Side-chain swaps in a minibinder against an actinomycete effector-binding domain-containing protein

Target sequence: MNAQITTKQTDSLTIAGLTATAPDASRRSTGAVVQSLFGQVIDHMEAAGADRTTPIAHYVPDPDTPEVHITAGYAVPNGSVPGLEPHTLPPTQVASTIHQGAMATISTAYQALATWATANNRQHPLTSPTWREHYLEATGPDNSPWLVELQLELP

Starting minibinder, 94 residues: SREGMTPEEKKKVNRRLYYAGRLFLFLNQQLSGIIDNIEDKEAKLKLIRGMISQIKQVREKLKDIDDPKIKKLLKKFKKLQKKLEKKLKEVEAQ

Here is the predicted structure of the unmutated complex.
Amino acid sequence: MNAQITTKQTDSLTIAGLTATAPDASRRSTGAVVQSLFGQVIDHMEAAGADRTTPIAHYVPDPDTPEVHITAGYAVPNGSVPGLEPHTLPPTQVASTIHQGAMATISTAYQALATWATANNRQHPLTSPTWREHYLEATGPDNSPWLVELQLELP
Amino acid sequence: SREGMTPEEKKKVNRRLYYAGRLFLFLNQQLSGIIDNIEDKEAKLKLIRGMISQIKQVREKLKDIDDPKIKKLLKKFKKLQKKLEKKLKEVEAQ
């Protein structure tokens, strides 16, 4: 894994998407939810004739349980697509890295982000962080190579 | 004591125990499996200092909680901090 970690300030971003809850933050649990959400979101985008841009997933850990609230969607003008909800990702500072490879190996990139956050005193003290995935390129089935920008929201 | 806590207070203590326990495991793994694989001395020192800082923050936030499991975990964090401080001196001497 050649993780190069940079920090950057994000702009506000609104996506048209759907939200569901994963039982925990494991790759298996969150991946299943994200795949189901994008299947539904794509159906609504196609029915509305809306152009699709970069797919985005926003992961918000529940403050009281192991659950993770996940919104998956696409940036569209005004965030308005019938059957989908506008969801605004607020501007924030993130630690960013790009993962190239199978989604099954993405945990190494997340470990690098967590180690970086510890080394730089940018960890959340007694909570789990919110994070984002921007799916920059995907070819073929779930085991195919992916290009994904991982963004860990910083305190 | 636990006898004086409401159900909501017990939930808060359990959430803190959950997060702090997971943090302890993560930091222990960093010490045992990550630090020695870092070749750059300054990067190694930076990680060790960050781990110590994180332990200090967690210990401060948990110090006044009257719960046996929290107190036991605080003892574990204290031991881990001492190991990391020893490791820091070893790396500084290289």

In the starting complex, binder helices 1 and 2 lay across a target helix bearing A114, T115, T118 and A119, and across the following loop, which includes P125, L126 and T127. Binder R15 formed a salt bridge with D64 in a separate target loop. All structures and binding changes described here came from computation, not experiment. Each variant was compared with its parent, the best design up to that point. Swaps always refer to the binder.

1. Y18F/L47R/G50K was predicted to bind worse. L47, in helix 2, had packed against target T115, T118 and A119. The binder now took a different pose, with R47 near the like charge of target R28 and K50 lacking a steady partner. F18, in helix 1, left the edge of target P66 for F38, P55, Y135 and A138. Long cationic side chains may have suited the small, uncharged residues of the target helix poorly, although no swap was isolated.

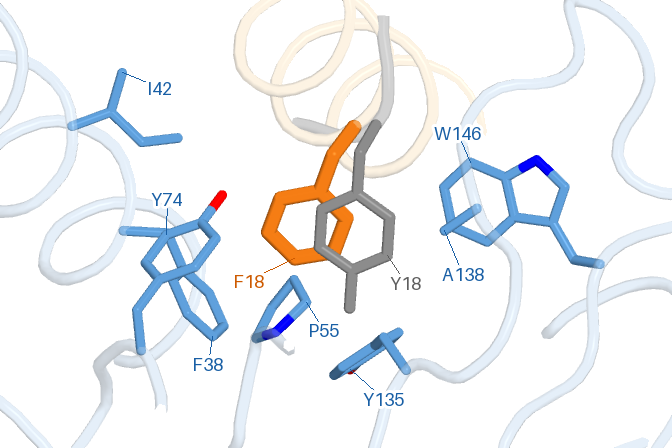
Y18F near target F38, P55, Y135 and A138, with the old binder laid onto the new pose; the old side chain is gray, the new one orange and target residues blue. Here and below, any dashes link polar atoms that lie close in one sampled model; the text goes by what most predictions agree on, which may be fewer bonds.

2. E60K left computed binding about the same, and the parent was kept. Neither side chain at this helix 2 position made steady contact with the target, which probably explains why the charge reversal was tolerated.

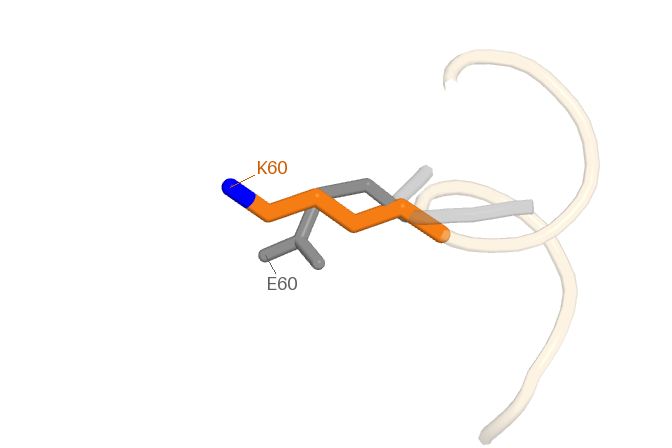
E60K, with no target residue close enough to be drawn.

3. Q57L was predicted to improve binding. Glutamine had only grazed target P125 from helix 2, whereas leucine packed against it, a plausible gain from matching a nonpolar side chain to the proline ring. Binder R22 also gained a hydrogen bond to target S128, while binder Q54 lost one to T118. This variant became the parent.

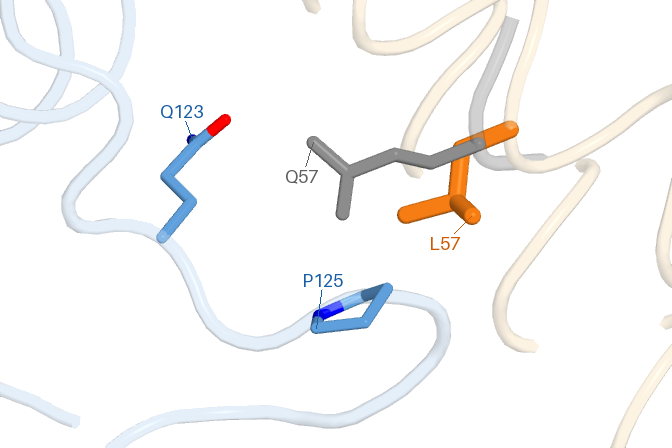
Q57L beside target Q123 and P125.

4. F26W/L47I/L62Y was predicted to destabilize the complex severely. In the parent, F26 rested on target A114, L47 on T115, T118 and A119, and L62 lightly on L126. The variant could not be placed with confidence, so its contacts offered no explanation. Larger aromatics at 26 and 62, or branching close to the backbone at 47, may have disturbed the fit.

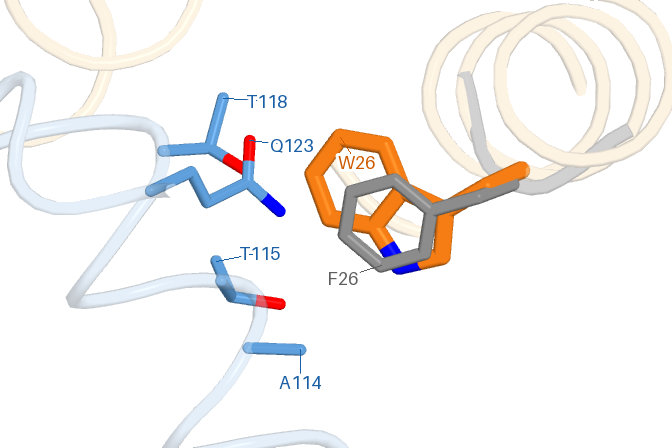
F26W near target A114, T115, T118 and Q123, with the variant laid onto the earlier pose.

5. With K11E/L47I, computed binding went down sharply. K11, in helix 1, had formed a salt bridge with target D64, which a glutamate would be expected to repel. Again no reliable pose emerged. Sharing L47I with variant 4 cast suspicion on isoleucine against the target helix, but the charge reversal could also have been responsible.

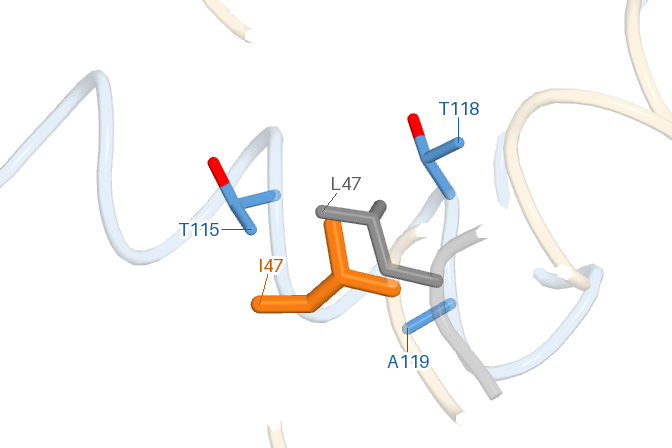
L47I beside target T115, T118 and A119.

6. Y18R/Q30L/L57I was predicted to bind far worse. Y18 had packed on target P66, Q30 had hydrogen-bonded to T115, and L57 had covered P125. None of the replacements kept a steady contact. The pose shifted, and binder R22 and V58 lost their hold on target S128 and L126, respectively. The damage was spread across the interface and could not be assigned to one swap.

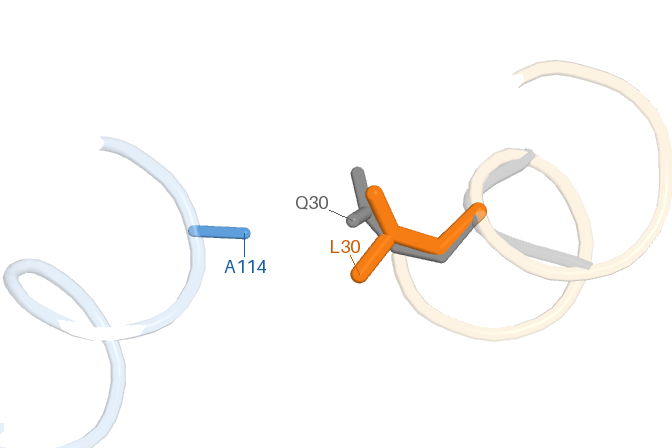
Q30L near target A114, with the old binder laid onto the new pose.

7. G50A/E60K was predicted to impair binding. G50 had lain at the edge of target T118 and N121; the added methyl group packed on A119, while K60 remained unengaged. As the pose shifted, binder R15 and R16 gained contacts with target D64, but K11 lost its salt bridge there and Y19 left L126. Since E60K alone had been neutral, the alanine may have displaced this parent from its preferred seating.

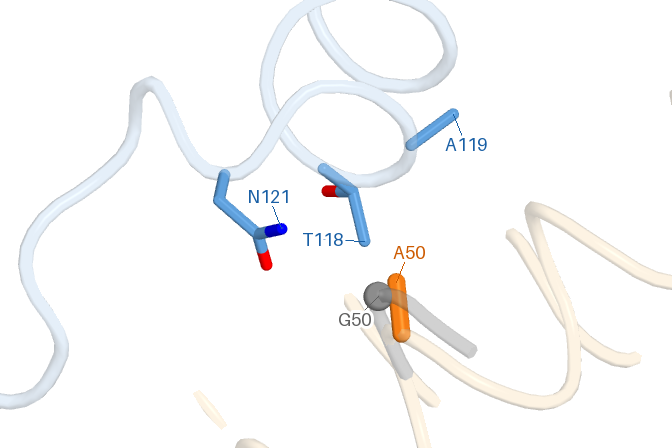
G50A beside target T118, A119 and N121.

8. Computed binding went down with K11G/I34E/K46I. Glycine gave up the salt bridge to target D64, and E34 only brushed Q111. I46 still packed on target A119 but could not replace the lysine's hydrogen bond to N120. Binder R15 gained backbone hydrogen bonds to target T65 and L126, while R22 lost its bond to S128. The polar losses apparently outweighed the gains.

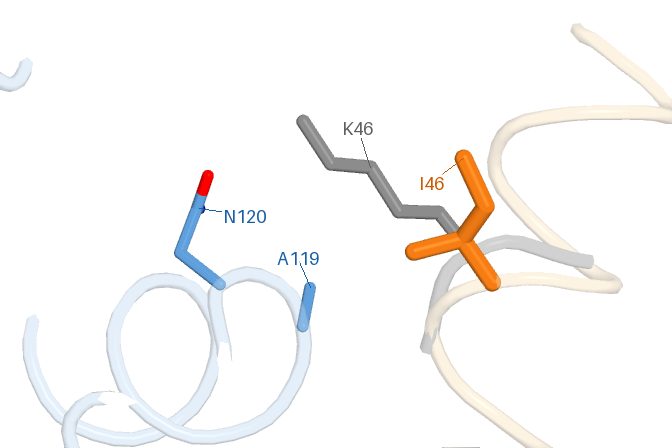
K46I beside target A119 and N120.

9. A20M/L57A was predicted to destabilize the complex. Methionine extended from helix 1 onto target L126 and T127, where alanine had only skimmed L126, but A57 no longer reached P125. The pose shifted: binder F24 moved onto P125 and L31 onto T115, while K11 left D64 and Y19 left L126. Added bulk at 20 may have forced this rearrangement, though its effect was not separated from the shortening at 57.

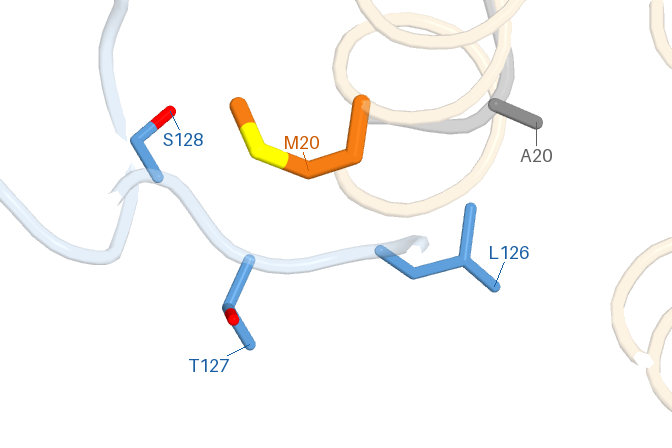
A20M near target L126, T127 and S128, with the old binder laid onto the new pose.

10. Y19H/L23R was predicted to bind better. L23, in helix 1, had made no steady target contact. R23 packed on target P61 and S128 and hydrogen-bonded to the S128 residue and to the backbone of D62, T65 and E67. Arginine offers several hydrogen-bond donors, which suit a loop with exposed carbonyl oxygens. Y19 had bonded to the backbone of target D62 and lain on L126, T127 and S128; H19 instead bonded to the D64 backbone and packed on D64, T65 and P66.

In the shifted pose, binder A20 settled on target L126 and T127 and R16 reached P63, while the K11 salt bridge and the R22 hydrogen bond disappeared. The arginine network was a plausible source of the gain, but the swaps were not separated. Both passed into the new parent.

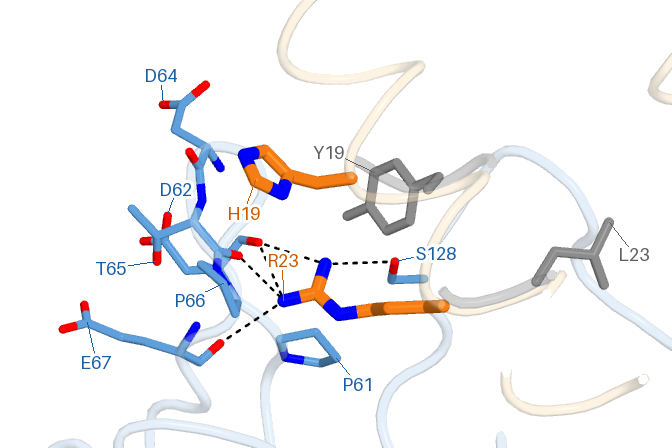
Y19H/L23R among target P61, D62, D64, T65, P66, E67 and S128, with the old binder laid onto the new pose.

11. G50A/L57Q/P68E was predicted to stabilize the complex. A50 packed on target A119, as did binder L47. Binder Q54 gained hydrogen bonds to N121 and the T118 backbone while leaving Q123, and binder M51 left T118. L57 had retained only a marginal contact with P125, so returning to glutamine probably cost little. Position 68, in helix 3, had no steady target contact before or after. The contrast with variant 7 suggested that the value of A50 depended on the pose or on accompanying swaps. All three swaps were carried forward.

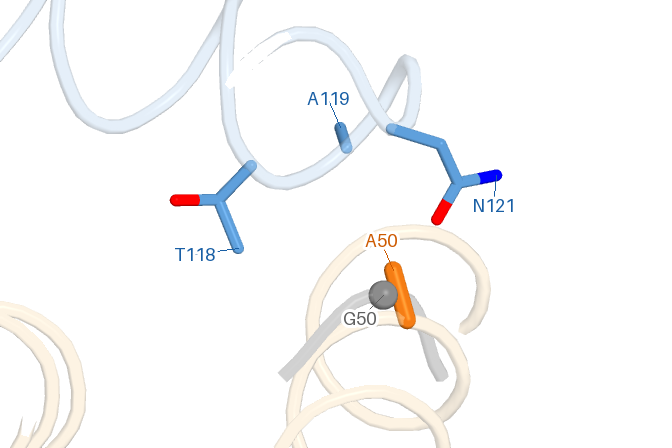
G50A beside target T118, A119 and N121.

12. Q54D had little effect on computed binding and was not kept. The shorter aspartate lost the hydrogen bonds to target T118 and N121, making only glancing contact with T118 and Q123. Binder K46 lost its bond to N120, and L47 and A50 left A119. New packing of A50 on target T118 and I34 on Q111 may have compensated.

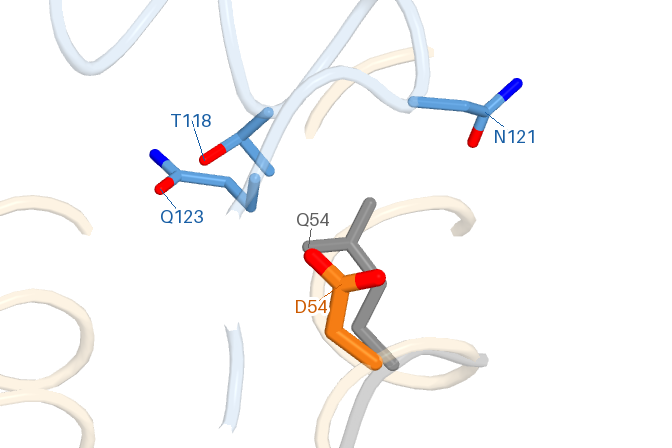
Q54D beside target T118, N121 and Q123.

13. H19N was predicted to bind about as well as the parent, which was retained. Asparagine gave up the histidine's packing on target P66 and its bond to the D64 backbone, but bonded to the backbone of D62, P63 and T65. Either compact polar side chain seemed able to engage this loop.

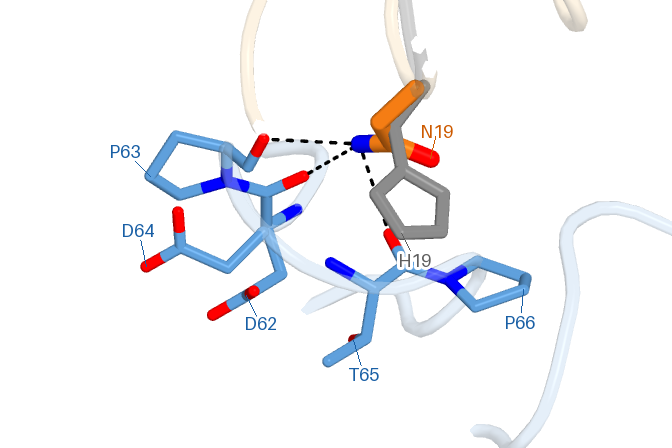
H19N beside the target loop from D62 to P66.

14. Computed binding was essentially unchanged by Q54V, so the parent stayed. Valine exchanged the hydrogen bonds to target T118 and N121 for packing on P125. Together with Q54D, this suggested that those bonds contributed little net stability, perhaps because water could satisfy the same groups.

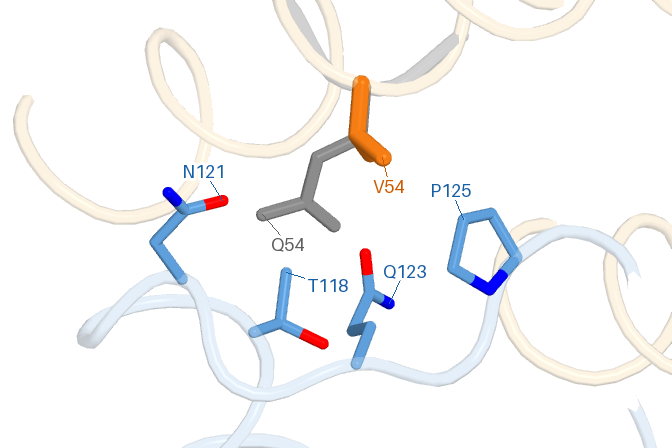
Q54V beside target T118, N121, Q123 and P125.

15. R16M/A20L was predicted to impair binding greatly. R16 had packed on target P63 and D64 and formed a salt bridge with D64, while A20 sat against L126 and T127. No dependable pose was obtained. Removing the charge and crowding the alanine's site were both plausible causes.

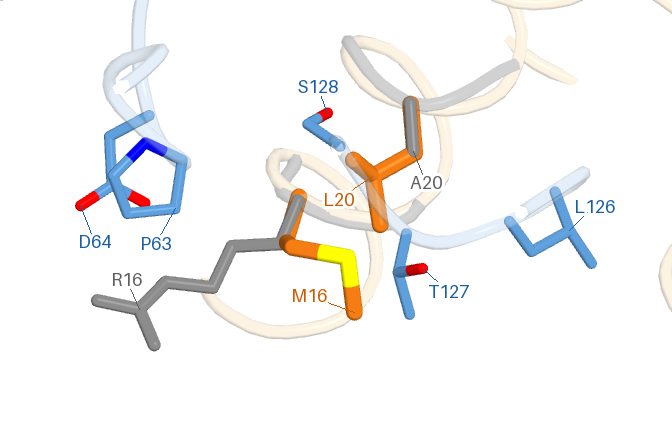
R16M/A20L near target P63, D64, L126, T127 and S128, with the variant laid onto the earlier pose.

16. A20V was predicted to bind worse. Valine kept contact with target L126 but not T127. Neighboring helix 1 residues also lost packing, R15 on D64, R16 on P63 and L17 on L126, although Q54 gained P125. This single swap suggested that even modest bulk held helix 1 away from the target, consistent with the variants carrying methionine or leucine here.

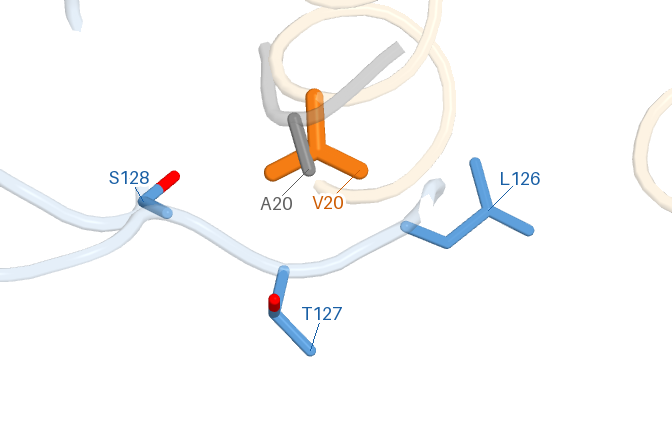
A20V beside target L126, T127 and S128.

17. Computed binding went down steeply with R16Y/Q54H. Tyrosine packed on target P63 and bonded to the L126 backbone, but the D64 salt bridge was gone. Binder L17 also left L126, and A20 left T127. H54 kept a hydrogen bond to target N121 and packed on T118 and P125. Because position 54 had tolerated other swaps, R16Y was the likelier cause.

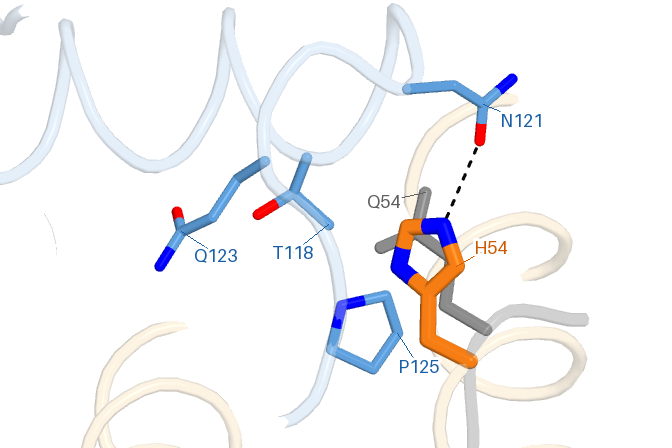
Q54H beside target T118, N121, Q123 and P125.

18. R16L was predicted to destabilize the complex. Leucine still packed on target D64 but could not pair with its charge, and it lost P63. Binder R15 lost packing on D64, H19 its backbone bond to D64, and L17 its contact with L126. New contacts from I34 to target Q111 and Q54 to P125 evidently did not compensate. The arginine thus appeared to help seat the surrounding stretch of helix 1.

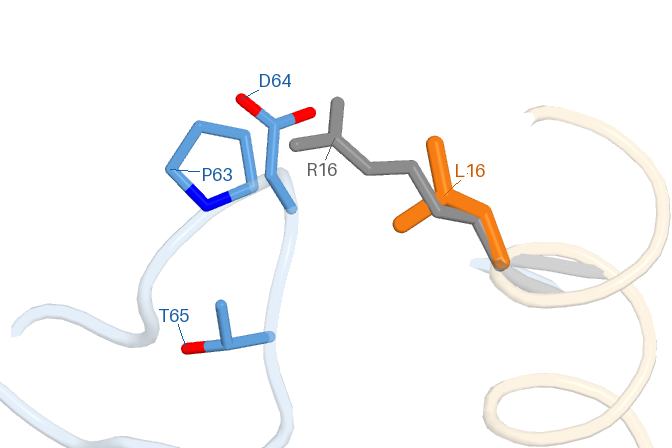
R16L near target P63, D64 and T65, with the old binder laid onto the new pose.

The best design overall was variant 11, which differed from the start by Y19H/L23R/G50A/P68E, position 57 having returned to glutamine. It was predicted to bind far better than the starting design, with a confidently modelled interface.

Final sequence: SREGMTPEEKKKVNRRLYHAGRRFLFLNQQLSGIIDNIEDKEAKLKLIRAMISQIKQVREKLKDIDDEKIKKLLKKFKKLQKKLEKKLKEVEAQ

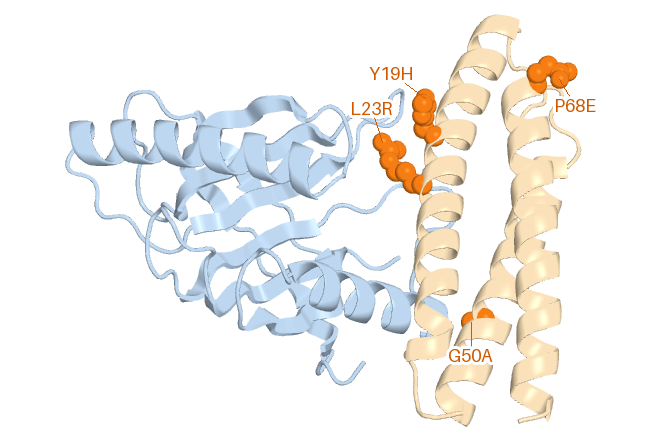
The whole final complex, with the target pale blue, the binder pale orange and side chains that differ from the start shown as orange spheres.

The predictions favored a binder whose helix 1 engaged the acidic target loop from P61 to E67 with positive charge and hydrogen-bond donors. That meant arginine at 16 to pair with D64, supported by R15, arginine at 23 to reach the loop backbone and S128, and histidine or asparagine at 19. Against target L126 and T127, they favored a small alanine at 20, with binder L17, V58, K61 and L62 also packing on L126 and F24 on P125.

On the target helix, the preferred arrangement placed binder L31, L47 and A50 over the patch formed by A114, T115, T118 and A119, with K46 bonding to N120. Position 54 accepted varied chemistry, position 60 tolerated charge reversal, and leucine at 57 helped in the earlier pose but was dispensable later. The predictions argued most clearly against an uncharged residue at 16 or a larger one at 20. They also disfavored isoleucine or arginine at 47, although those were tried only alongside other swaps.